Interviewer: The target is the DNA-binding response regulator MtrA: MNNKLIFIVDDEPAICRLMRILLEDTGYDIKEFHNGAELMEELLHSALPELVLLDIMLPGMNGYDICRFIKNDPALKQIKVLLFSALSENEMKGKAETSGADAYFSKNIELEYLREKIVTAINPQL

The starting nanobody, numbered sequentially like the target, is: QVQLQESGGGLVQAGGSLRLSCAASGSDIRNSAVGWYRQAPGKQREFVAISRGGSILYAGSVKGRFTISRDNAKNTVYLQMNSLEPEDTAVYYCNVMQPGGQYWGQGTQVTVSA

In silico complex, binder last:
């Protein structure tokens, strides 16, 4: 069985490290990005991830626009996109749904619940 | 394998407009991701716009003022720049991304005076 790939996109390195630790026992390869431009360069000419965990508030570019780009591209739209932010879920709801995101979460939820949501998104039949 | 030639840069007053062109040769770019980046003096190259398959993404600083487009018959990418500000002063680079790699043009200078 080949390892699957998850991208974590957040401009705070501590958040990226936390997510890597949270997911370390899943068997997925983790790649971290700290801005939207780095992410887009990887998506447009490298191997594709199964899931992108995407911060909404990135410098110079917002995660809703990135998600919309991914979901509107025939070569990328199969990628699961989970948005997350310090915003509440109520504040995200309209824009997250319009962006085509597969799910969205506040960063303020408990870590095990966040892990459960991520694992369910990459394998919904379990 | 793709060679890119930018043109259309120049000096313009704030509030003005310019249209940049990027002619591609050596490969058909119809299905490629194409984009524009810029580099101001003393700064890192930064993302401006990307287009693939009808999907478009802009940097927040140019959204609403700049428009990326392409003419597939001419194998050419454009950047229409409106409401230019002095902060838009930079060398603008055309970029094409294909499975075999990225290709860059030589750049065209845009200078926006107050």

Designer: Every structure and binding effect here is computed, not measured.

Interviewer: What does the first candidate, M to L at position 97 of the binder, do?

Designer: M97, in CDR3, rests against the target's E41 and L44. With leucine, computed binding goes down sharply, and no reliable bound arrangement emerges. Leucine is also hydrophobic, so methionine's flexible, unbranched shape probably matters.

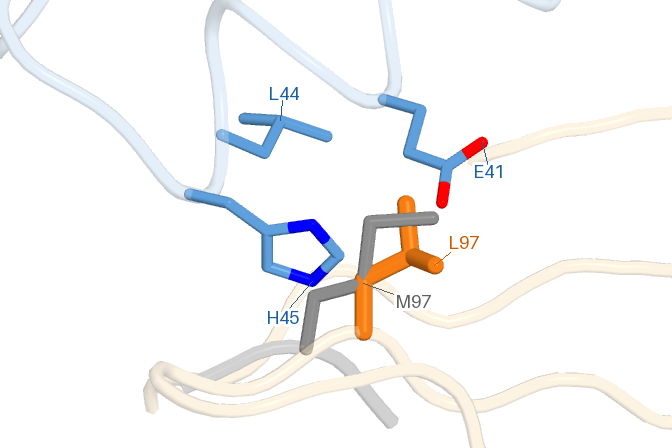
M to L at position 97, with the old side chain gray, the new one orange, and target E41, L44 and H45 blue. The close-ups each come from a single predicted structure, whose polar contacts are dashed; the description keeps to bonds found in a majority of the models.

Interviewer: And A to G at position 33?

Designer: A33, in CDR1, touches target L44. The mutation brings a large predicted loss and leaves the binder's placement uncertain. Glycine may cost both a small hydrophobic contact and some backbone rigidity.

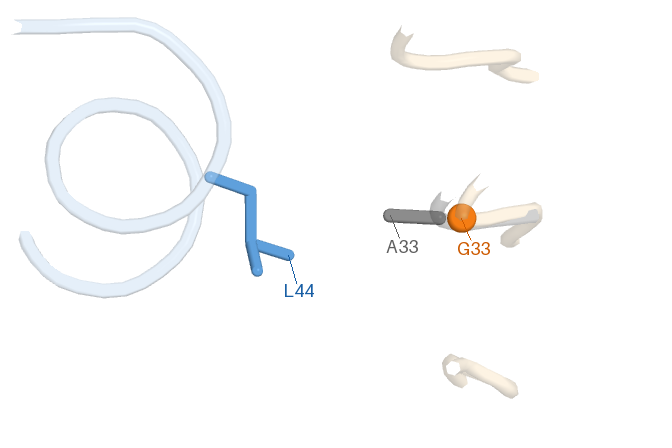
A to G at position 33, beside target L44.

Interviewer: What about Q to K at position 102?

Designer: Q102, in CDR3, only grazes target E41 and H45. Computed binding goes up, and this candidate becomes the parent sequence, the base for further mutations. The lysine forms a salt bridge with E41 and lies against H45, so its positive charge and long chain both seem useful.

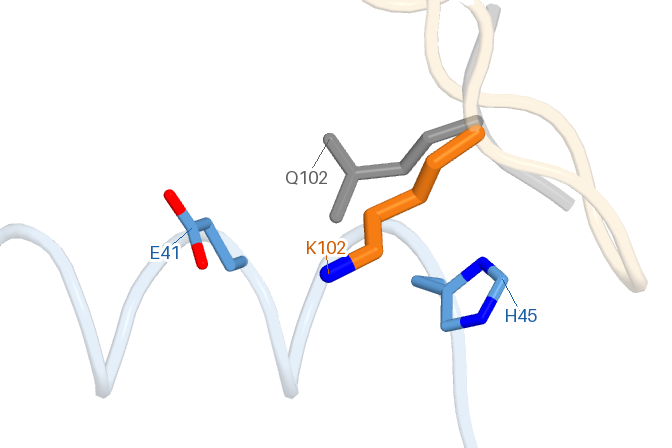
Q to K at position 102, with target E41 and H45.

Interviewer: How does D to S at position 28 fare?

Designer: D28, in CDR1, has no lasting contact with the target. Computed binding is about level, so the parent sequence stays. Serine finds no steady partner either, which probably explains the indifference.

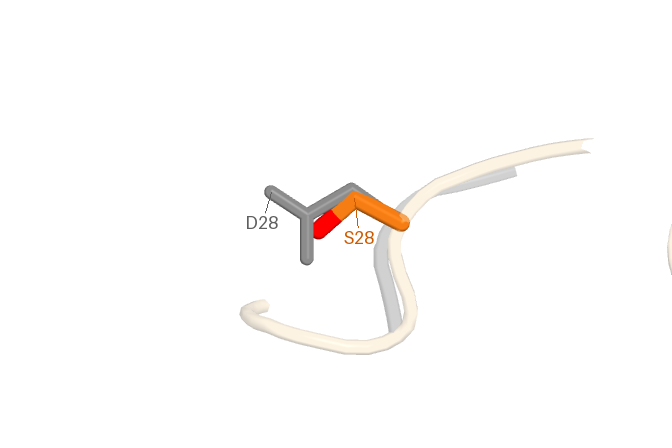
D to S at position 28, with no target residue near enough to draw.

Interviewer: And L to R at position 57?

Designer: L57, in CDR2, nestles among target M40, M61, D65, I66 and F69. Arginine is expected to hurt badly, and no convincing complex forms. A charged group likely suits this mostly hydrophobic patch poorly, even with D65 nearby.

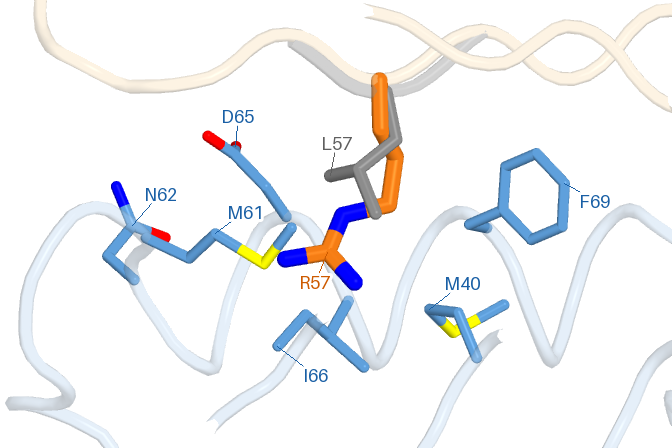
L to R at position 57, laid onto the parent's pose, with target M40, M61, D65, I66 and F69.

Interviewer: What about R to Y at position 52 with I to W at position 56?

Designer: Both are in CDR2. R52 leans on target L44 and forms a salt bridge with D73, while I56 brushes target F69. The pair gives a large predicted loss, with no dependable placement. Losing the salt bridge or adding bulky rings could be responsible, but the effects can't be separated.

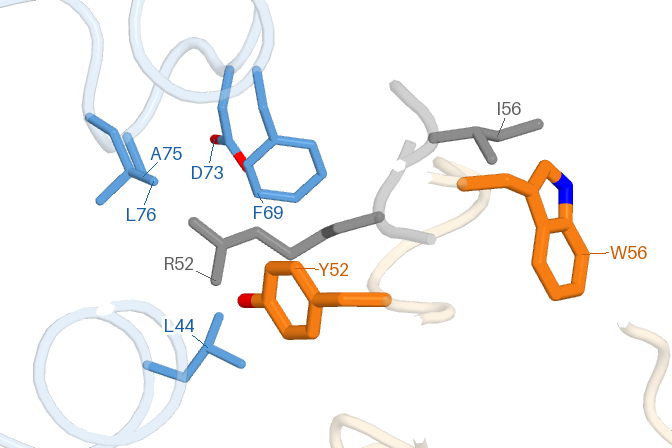
R to Y at position 52 and I to W at position 56, with target L44, F69 and D73.

Interviewer: What does A to G at position 33 do now that the binder carries K102?

Designer: Alanine still touches target L44 in the parent sequence, and computed binding goes down without it. Glycine keeps no steady contact, which supports the idea that the methyl group provides useful packing.

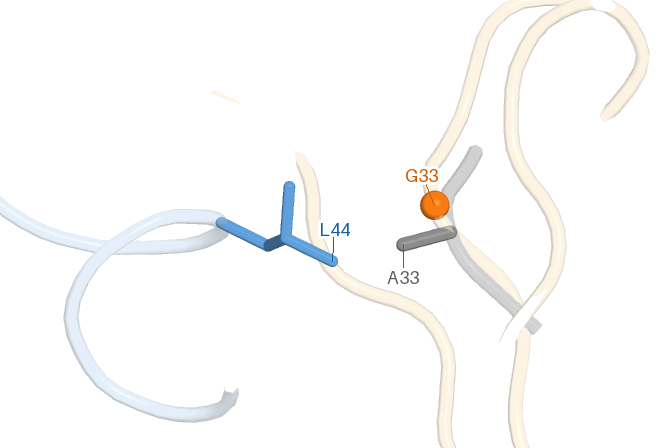
A to G at position 33, next to target L44.

Interviewer: And L to M at position 57 with G to D at position 100?

Designer: L57 occupies the hydrophobic patch, and G100, in CDR3, skims target H45. Computed binding drops steeply, and the new contacts are uncertain. Methionine may fit the patch less well, or aspartate may disturb the loop.

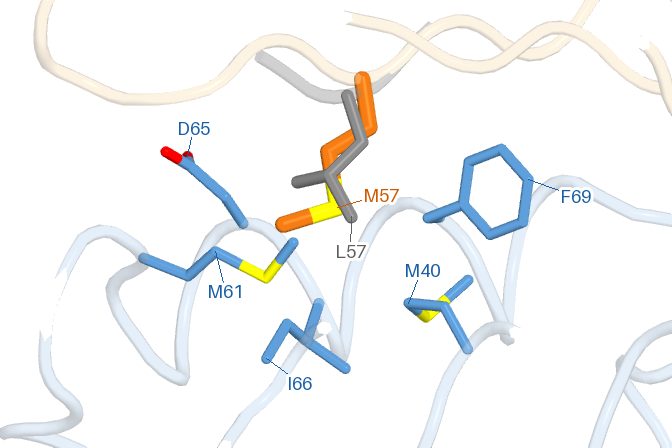
L to M at position 57, among target M40, M61, D65, I66 and F69.

Interviewer: How about M to R at position 97?

Designer: M97 lies against target E41 and L44. The predicted loss is large, with no clear binding mode. Arginine could in principle pair with E41, but its bulky, charged tip may be unwelcome beside L44.

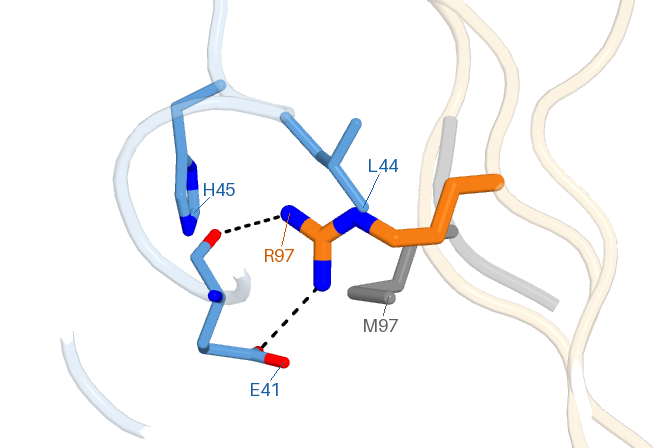
M to R at position 97, with target E41, L44 and H45.

Interviewer: And L to F at position 57?

Designer: Leucine again starts in the patch around target M61 and F69. Phenylalanine is expected to hurt greatly, and the binder can't be placed with confidence. Hydrophobicity alone seems insufficient, perhaps because the ring is too large or rigid.

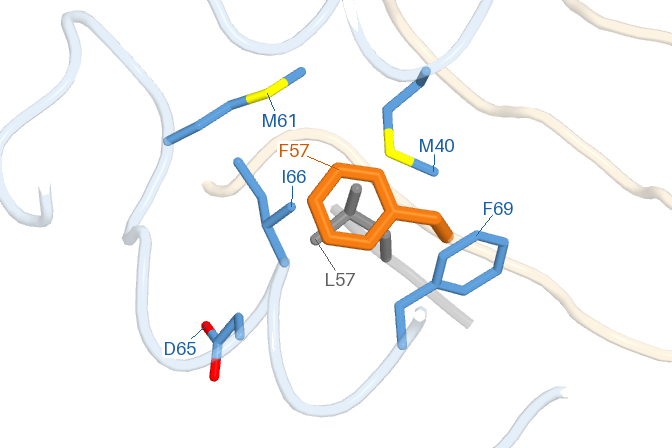
L to F at position 57, with target M40, M61, D65, I66 and F69.

Interviewer: What happens with G to A at position 101?

Designer: G101, in CDR3, makes only glancing contact with target H45. Alanine brings a predicted gain and joins K102 in the parent sequence. Its backbone hydrogen-bonds to H45, so the methyl group may act indirectly, steadying the loop in a suitable shape.

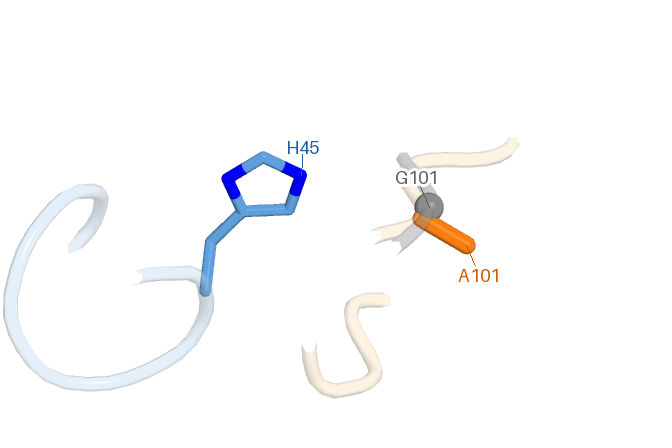
G to A at position 101, beside target H45.

Interviewer: And D to S at position 28 on this parent sequence?

Designer: D28 still lacks a steady target partner. Computed binding is essentially unchanged, and the mutation isn't kept. Serine also stays clear of the interface, so this charge appears unimportant.

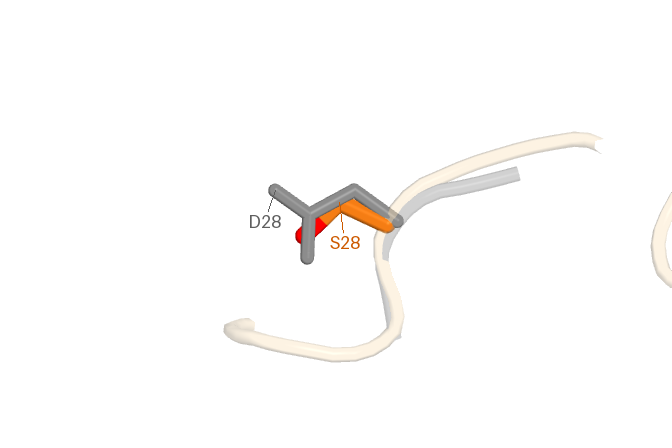
D to S at position 28, with no target residue within drawing range.

Interviewer: What about L to S at position 57 with K to N at position 102?

Designer: L57 sits in the hydrophobic patch, while K102 pairs with target E41 and touches H45. Computed binding falls a long way, and no trustworthy pose remains. Serine offers little hydrophobic surface and asparagine has no charge, so either or both could be responsible.

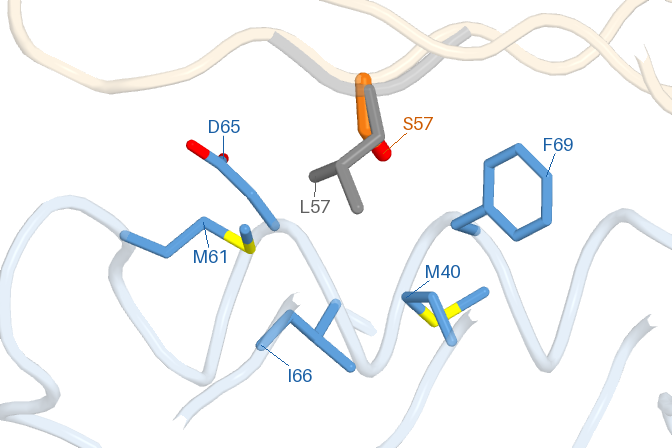
L to S at position 57, laid onto the parent's pose, with target M40, M61, D65, I66 and F69.

Interviewer: And I to V at position 56 with L to R at position 57?

Designer: I56 just reaches target F69, part of the patch holding L57. There is a large predicted loss, with the complex unresolved. Arginine alone does similar damage, making it the likelier cause, while valine's own effect is unknown.

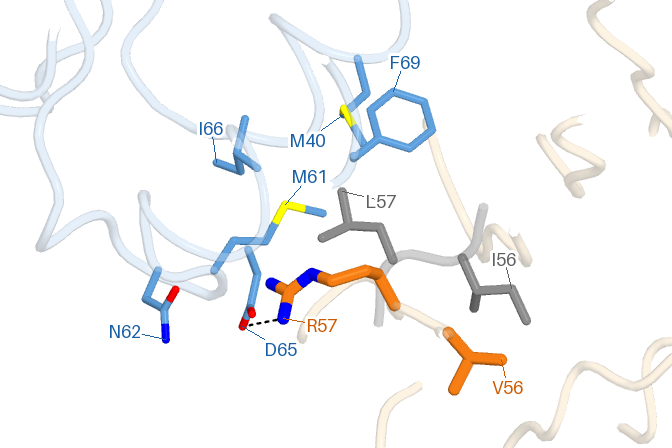
I to V at position 56 and L to R at position 57, with target M40, M61, D65, I66 and F69.

Interviewer: How does S to T at position 55 fare with L to Q at position 57?

Designer: S55, in CDR2, rests on target F69, alongside L57 in its patch. Together the mutations are expected to hurt severely, and the binder's position is unclear. A polar amide in that patch is a plausible cause, though threonine may contribute.

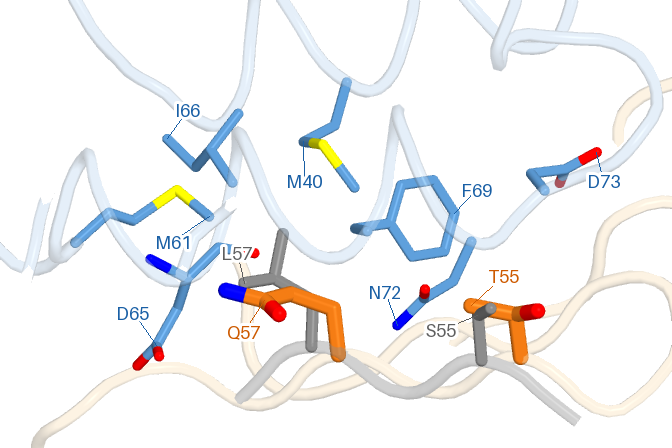
S to T at position 55 and L to Q at position 57, with target M40, M61, F69 and N72.

Interviewer: And M to V at position 97?

Designer: Methionine spans target E41 and L44. Computed binding goes down with valine, which touches L44 and H45 but no longer E41. Taken with leucine and arginine, this suggests the site prefers a long, unbranched, uncharged side chain.

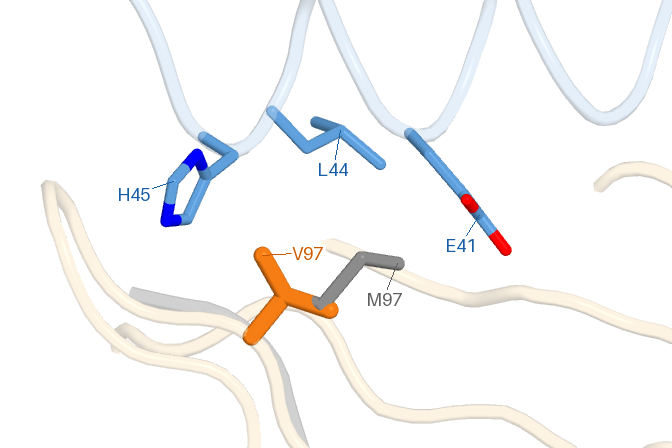
M to V at position 97, with target E41, L44 and H45.

Interviewer: What about S to I at position 51 with Q to R at position 98?

Designer: S51, in CDR2, has no steady target contact, and Q98, in CDR3, lightly touches target L44 and H45. The pair is expected to help, and both mutations are kept. I51 still has no steady partner, R98 remains marginal, and the binder's Y37 loses its hydrogen bond to target E41. The contacts don't explain the gain, and neither mutation can be credited alone.

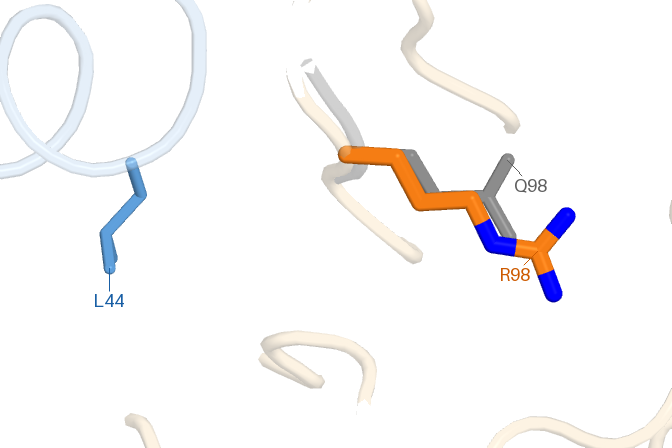
Q to R at position 98, near target L44.

Interviewer: Which sequence comes out best overall?

Designer: The one carrying I51, R98, A101 and K102, with a large predicted gain over the start and a confidently modelled interface: QVQLQESGGGLVQAGGSLRLSCAASGSDIRNSAVGWYRQAPGKQREFVAIIRGGSILYAGSVKGRFTISRDNAKNTVYLQMNSLEPEDTAVYYCNVMRPGAKYWGQGTQVTVSA

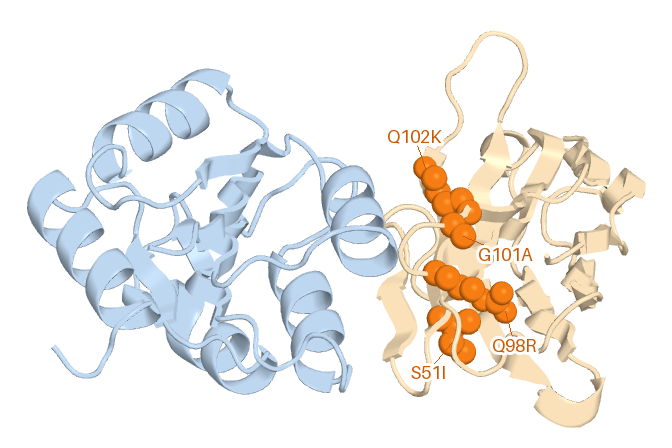
The whole final complex, with the target pale blue, the binder pale orange, and side chains that differ from the start as orange spheres.

Interviewer: So what does this target want from a binder?

Designer: The predictions favor closely fitted hydrophobic side chains: leucine at 57 against target M40, M61, I66 and F69, and methionine at 97 and alanine at 33 against target L44. The binder's F47, I50 and S55 extend that packing, although no candidate isolates their contributions.

Around this core, the modelled interface pairs positive side chains with target acids: K102 with E41, R52 with D73, and K63 with D65. Only K102 has support from a single mutation. Alanine is favored at 101, where the binder's backbone, along with that of G100, hydrogen-bonds to target H45.

The predictions argue against charge or an aromatic ring at 57, branching or positive charge at 97, and glycine at 33. Even a hydrophobic replacement at 57 or 97 can bring a predicted loss, so shape seems to matter as well as chemistry.